# Shaping a helical minibinder against a loop-rich enzyme surface

A surface made mostly of loops poses a mixed chemical problem: a binder must cover exposed nonpolar side chains while accommodating the backbone groups and charges between them. The site considered here is such a surface, on 2-amino-4-hydroxy-6-hydroxymethyldihydropteridine pyrophosphokinase from Litoribacter ruber. None of these binders was made or assayed; all structures and binding effects are predictions.

Target sequence: MSQVVLLLGGNIGDRLKYLSRANSEMQKVFSIKKLSAVYETAPWGTDSQQAYLNQAMVVDTDMPAQEVLEVILGIEQKLDRVREQKWGDRTMDIDLIYYEDLVIQSENLTIPHPLMQDRRFVLIPLVEILPDFVHPVFGKSTRKLLEECLDRSEVSQLDQ

Starting minibinder: MDEEARRFAEEAIRVARNIARQLGPENPEEVKQYLLIYMKILRKRYRQGLSPEELEEFVDRSVELLRAGSSEEFERYVRETAEKFGRRRARL

The binder has 92 residues, so every residue numbered above 100 belongs to the target. Its first two helices lie across target Val103, Val137 and Phe138, with salt bridges to Asp118, Lys140 and Glu148. Each round makes one or more replacements in the incumbent, the best design so far, and is judged against it.

## Helix 1 and the charged rim

Round 1 combines Arg14Val, Ala20Leu and Lys40Glu. Arg14, on helix 1, rests against target Phe138 near Lys140; the other two have no lasting target contact. The set is predicted to stabilize the complex greatly and becomes the incumbent. Val14 only grazes Val137 and Phe138, while Leu20 and Glu40 stay clear. Relief of repulsion from Lys140 is a plausible cause, though no replacement is isolated.

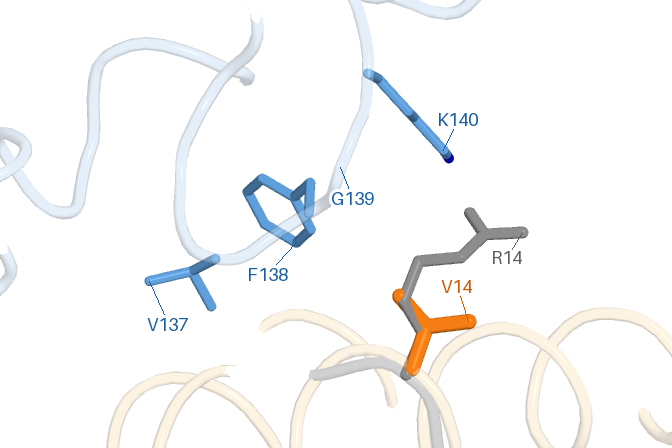
Arg14Val, with the old side chain in gray, the new in orange, and target Val137, Phe138 and Lys140 in blue. Here and below, any dashes link polar atoms that lie close in one sampled model; the description keeps to bonds found in a majority of the models.

Round 2 makes Arg7Asn, Gln22Trp and Ile41Gly. Arg7 pairs with target Glu148, Gln22 hydrogen-bonds to the backbone of Asp101 and Val103, and Ile41, on helix 2, contacts Gln117. Strong destabilization is predicted. The variant cannot be placed reliably, so its contacts are unknown; a lost salt bridge, a bulky indole or a helix-weakening glycine could each contribute.

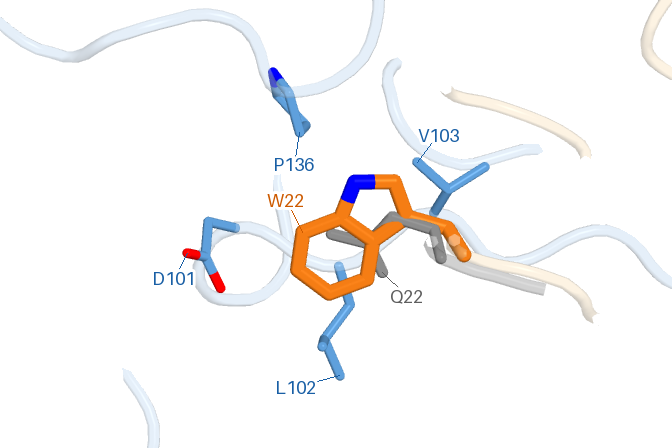
Gln22Trp beside target Asp101, Leu102, Val103 and Pro136.

Round 3 introduces Arg7Met, Val14Ile and Arg45Lys. Both arginines engage target Glu148, Arg45 through its backbone, while Val14 skims Val137 and Phe138. These replacements are predicted to destabilize the complex greatly. Met7 disengages, Ile14 behaves much like valine, and Lys45 pairs with Glu148 but approaches Lys140. A poorer arrangement of charges may be responsible.

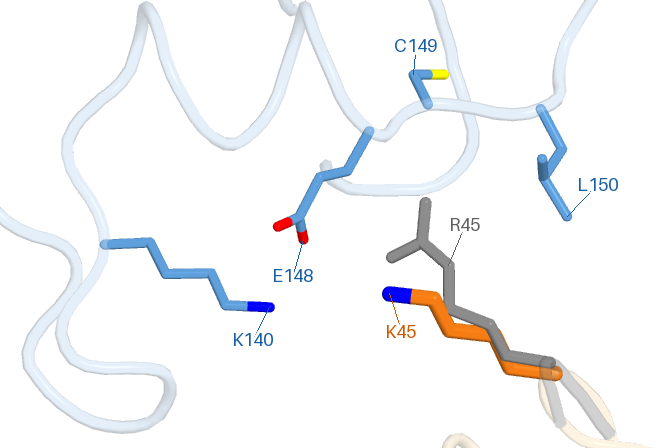
Arg45Lys with target Lys140, Glu148 and Leu150.

Round 4 brings Val15Leu, Leu23Ile and Glu30Arg. Val15 covers target Val137 and Phe138, Leu23 meets Val103, and Glu30 brushes Gln105. The predicted complex is much less stable. Leu15 and Arg30 keep the same partners, but Ile23 loses Val103, and binder Tyr38 trades contact with His135 for a hydrogen bond to the Pro112 backbone. This suggests that shape matters even among similar nonpolar residues.

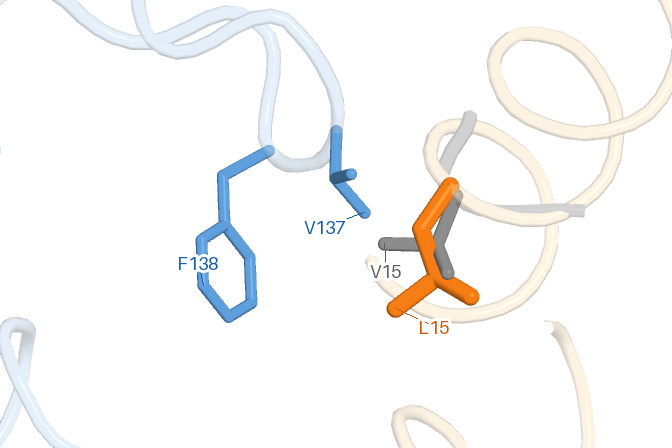
Val15Leu against target Val137 and Phe138.

Round 5 tries Glu11Ala, Asn18Tyr and Glu30Asp. Glu11 forms a salt bridge with target Lys140, Asn18 hydrogen-bonds to the Val137 backbone, and Glu30 lightly touches Gln105. The combination is predicted to be severely destabilizing. No dependable binding arrangement emerges, perhaps because two polar anchors are replaced at once.

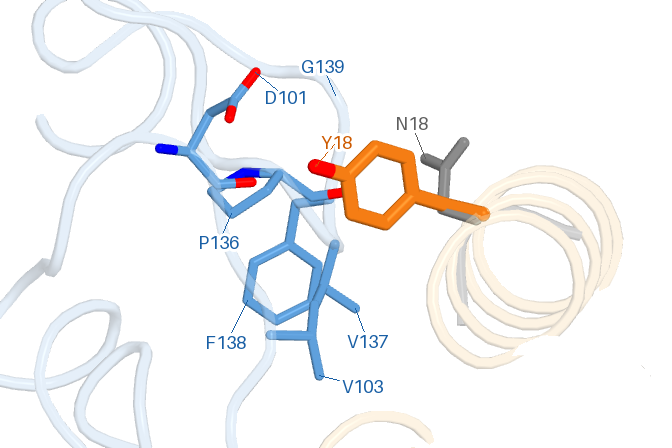
Asn18Tyr, overlaid on the earlier design's pose, near target Pro136, Val137 and Phe138.

## Along helix 2

Round 6 makes only Gln33Glu, at a position with no persistent target contact. It is predicted to stabilize the complex and is carried forward. Glu33 also makes no steady contact, so the contacts do not explain the gain.

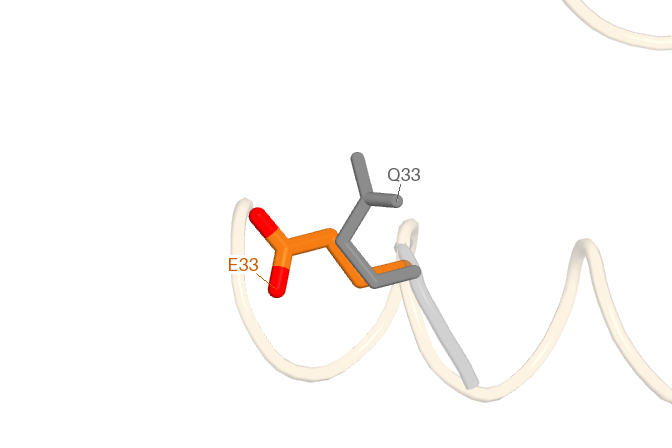
Gln33Glu, with no target residue near enough to draw.

Round 7 combines Tyr34Leu, Ile41Met and Arg45Ala. Tyr34 lies over target Val103, Gln105 and Thr110 and hydrogen-bonds to the Ile111 backbone; Ile41 meets Gln117; Arg45 links Asp118 and the Glu148 backbone. The prediction is a large loss of stability. Leu34 retains only Gln105, Met41 shifts to Pro114, and Ala45 scarcely reaches Leu150. The cost may be shared along the helix.

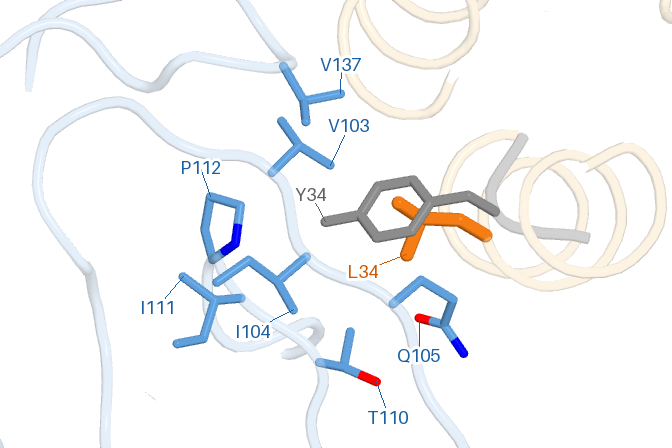
Tyr34Leu with target Val103, Gln105, Thr110 and Ile111.

## The C-terminal half of helix 1

Round 8 tests Gln22Leu, replacing the residue that touches target Leu102 and Val103 and hydrogen-bonds to the neighboring backbone. Predicted stability is essentially unchanged, and the incumbent keeps glutamine. Leu22 settles against Val103 and Pro136, so nonpolar burial apparently offsets the lost hydrogen bonds.

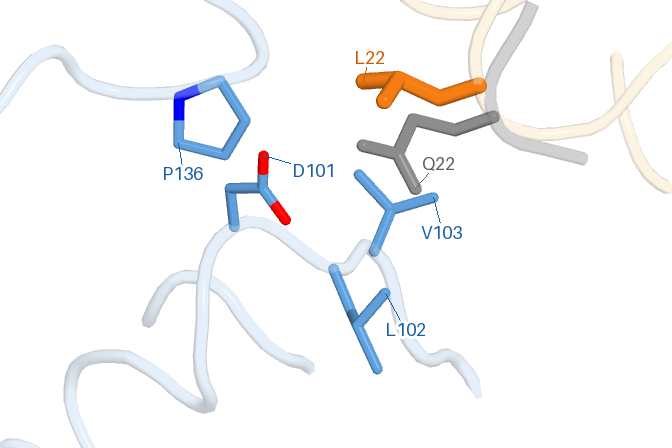
Gln22Leu near target Asp101, Val103 and Pro136.

Round 9 makes Arg17Lys, where the arginine has no regular target partner. The replacement is predicted neither to stabilize nor to destabilize the complex appreciably, and it is not kept. Lysine preserves the charge and likewise stays clear of the target.

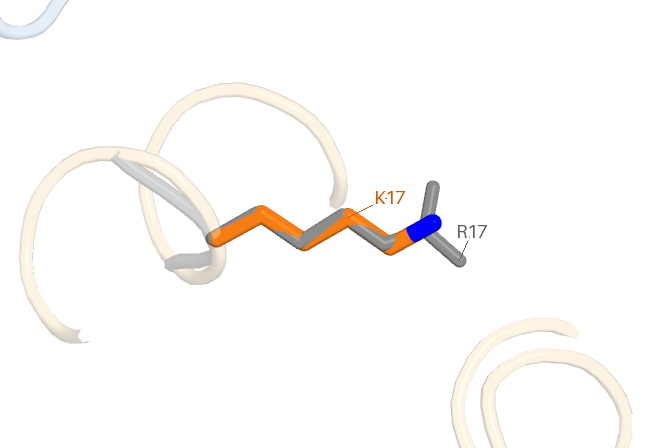
Arg17Lys, with no target residue within drawing range.

Round 10 applies Gln22Tyr to the glutamine bonded to the backbone of target Asp101 and Val103. It is predicted to destabilize the complex greatly. Tyr22 touches Val103 and Pro136, as leucine did, so the contacts alone do not explain the difference. A large, rigid ring may fit this spot poorly.

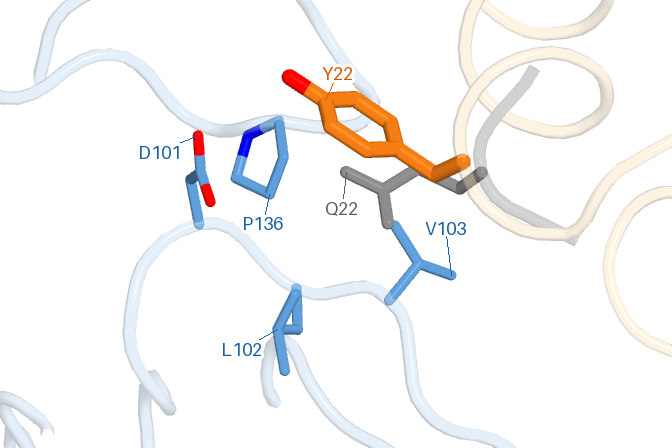
Gln22Tyr near target Asp101, Val103 and Pro136.

## The face shared by the two helices

Round 11 makes Ile41Leu at the contact with target Gln117. Marked destabilization is predicted. Leu41 only skims Pro114, Leu115, Gln117 and Asp118. Because the two side chains are isomers, the result suggests that the position of the branch determines the fit.

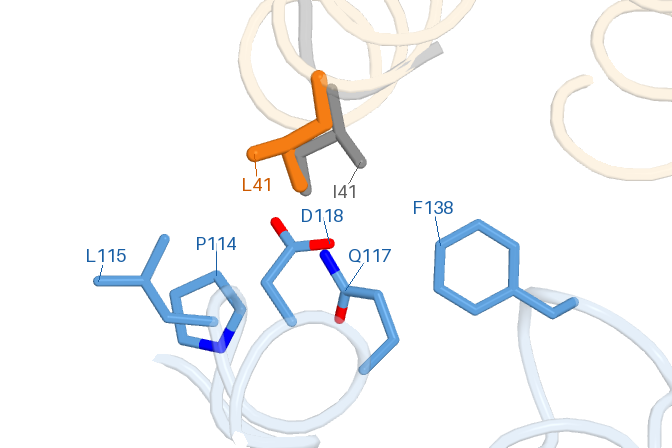
Ile41Leu among target Pro114, Leu115, Gln117 and Asp118.

Round 12 joins Leu23Phe to two reversions, Val14Arg and Glu33Gln. Leu23 contacts target Val103, Val14 grazes Val137 and Phe138, and Glu33 has no steady partner. The modelled complex is far less stable. Arg14 returns to Phe138, Gln33 brushes Gln105 and Phe23 keeps Val103, but binder Gln22 loses Leu102 and its hydrogen bond to Val103. Undoing earlier replacements and disturbing Gln22 may both count.

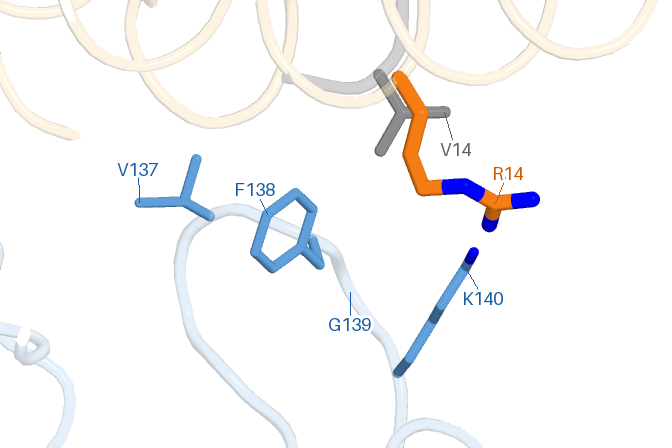
Val14Arg beside target Val137, Phe138 and Lys140.

Round 13 introduces Leu23Lys, Ile41Ser and Leu42Phe, at residues touching target Val103, Gln117 and, faintly, Phe138, respectively. Together they are predicted to destabilize the complex severely. The binder's placement becomes uncertain, plausibly because two nonpolar contact residues turn polar.

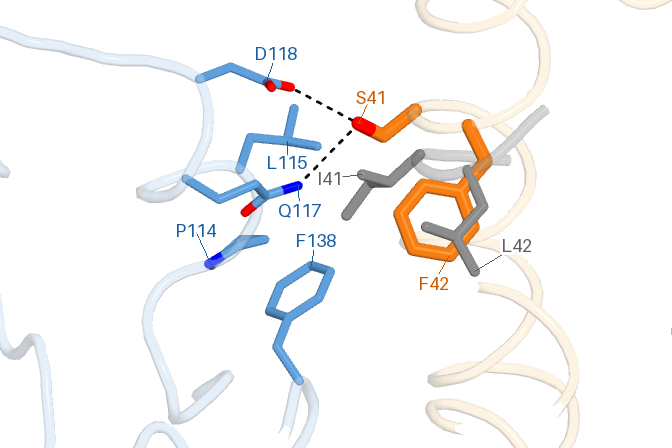
Ile41Ser and Leu42Phe with target Pro114, Gln117 and Phe138.

Round 14 comprises Glu11Gln, Ile37Asn and Ile41Leu. Glu11 pairs with target Lys140, Ile37 grazes Gln105, Thr110 and Pro114, and Ile41 rests on Gln117. Predicted stability falls steeply. Gln11 hydrogen-bonds to the Phe138 backbone and Asn37 to Gln105, but the salt bridges from positions 7 and 11 disappear, and Tyr38 leaves His135. Leu41 again sits loosely and could explain the loss alone.

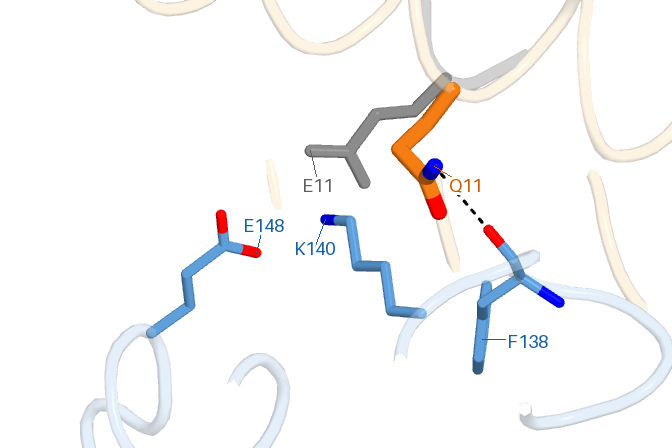
Glu11Gln with target Phe138, Lys140 and Glu148.

## The patch around target Val103 and Val137

Round 15 makes Gln22Ile, Leu23Val and Tyr38Phe. Gln22 and Leu23 both meet target Val103, while Tyr38 lies against His135, Val137 and Phe138. The set is predicted to be strongly destabilizing. Ile22 reaches Val103 and Pro136, Val23 disengages, and Phe38 loses His135. Binder Tyr34 also moves its backbone hydrogen bond from Ile111 to Gln105. Thinner coverage of the patch is a likely factor.

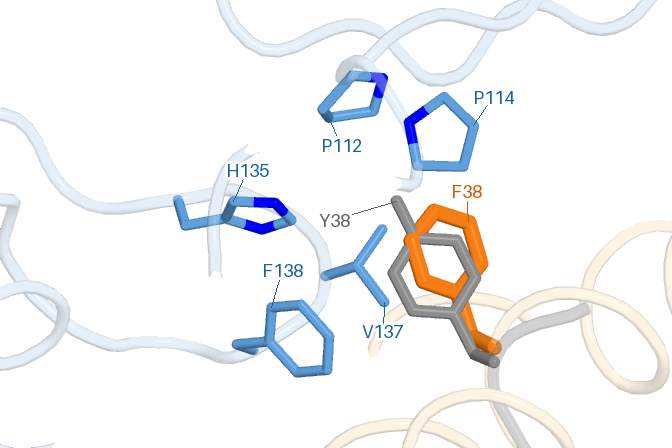
Tyr38Phe with target His135, Val137 and Phe138.

Round 16 isolates Tyr38Phe, removing just the hydroxyl from the ring that contacts target His135, Val137 and Phe138. This is predicted to destabilize the complex, though less than the preceding set. Phe38 keeps Val137 and Phe138, and Tyr34 gains Val137, but His135 is lost again. The hydroxyl seems to provide the reach to that histidine.

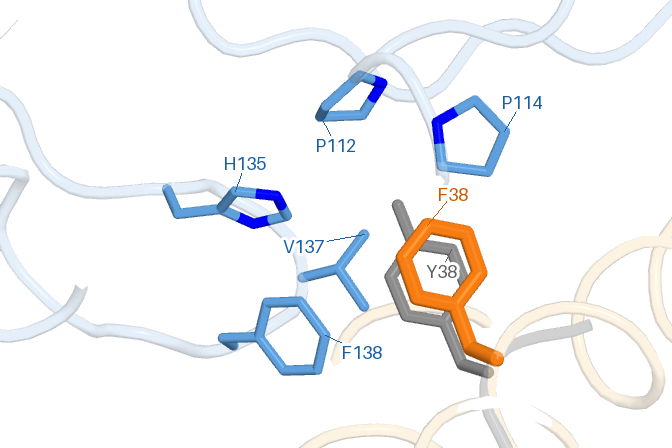
Tyr38Phe near target Pro112, Pro114, His135, Val137 and Phe138.

Round 17 combines Gln22Leu, Tyr34Val and Gln48Met. Gln22 and Tyr34 each touch target Val103 and hydrogen-bond to the target backbone, whereas Gln48, in a loop, has no steady contact. The variant is predicted to stabilize the complex and becomes the incumbent. Leu22 covers Val103 and Pro136, Val34 meets Val103 and Gln105, and binder Glu33 and Ile37 now rest against Gln105. A smaller residue at position 34 may let its neighbors close in.

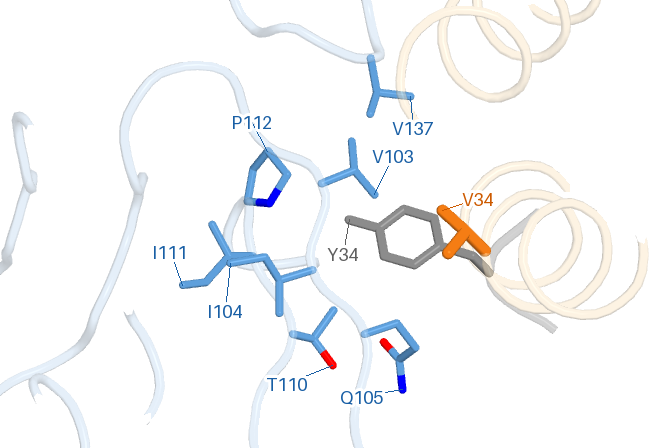
Tyr34Val with target Val103, Gln105, Thr110 and Ile111.

Round 18 makes the reversion Val34Tyr at the contact with target Val103 and Gln105. Destabilization is predicted, and valine stays. Tyr34 regains its bond to the Ile111 backbone, but Glu33 and Ile37 lose their packing against Gln105. With Leu22 and Met48 present, that shared packing appears to outweigh the hydrogen bond.

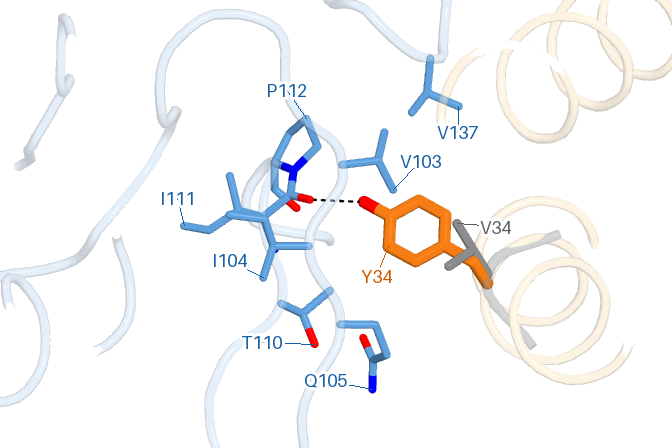
Val34Tyr with target Val103, Gln105 and Ile111.

## The whole interface

The best design is that of round 17, carrying Arg14Val, Ala20Leu, Gln22Leu, Gln33Glu, Tyr34Val, Lys40Glu and Gln48Met. Its interface is modelled with confidence, and its complex is predicted to be far more stable than the starting one.

Final sequence: MDEEARRFAEEAIVVARNILRLLGPENPEEVKEVLLIYMEILRKRYRMGLSPEELEEFVDRSVELLRAGSSEEFERYVRETAEKFGRRRARL

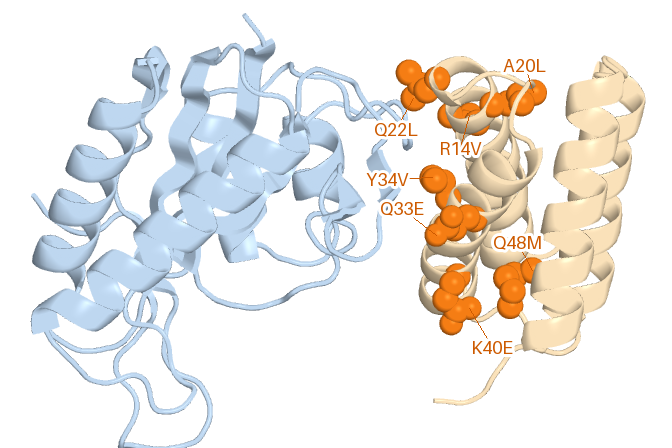
The final complex, with the target in pale blue, the binder in pale orange and the side chains that differ from the start as orange spheres.

The predictions favor a closely fitted, largely aliphatic center: Val15 and Ile19 on target Val137, and Leu22, Leu23 and Val34 around Val103. Single replacements give the firmest evidence, supporting tyrosine at 38 against His135, isoleucine at 41 against Gln117, glutamate at 33 and, in the final setting, a compact valine at 34 beside Gln105. Position 22 accepts glutamine or leucine.

Around this center, the favored designs keep Asn18 bonded to the Val137 backbone and match the target's charges, with Arg7 opposite Glu148, Glu11 opposite Lys140 and Arg45 opposite Asp118. Support for these residues comes only from combined replacements, as does the case against a positive charge at 14 or a departure from leucine at 23. The predictions more directly disfavor tyrosine at 22, phenylalanine at 38 and leucine at 41. On this surface, even a conservative replacement can carry a large predicted cost when it alters the fit.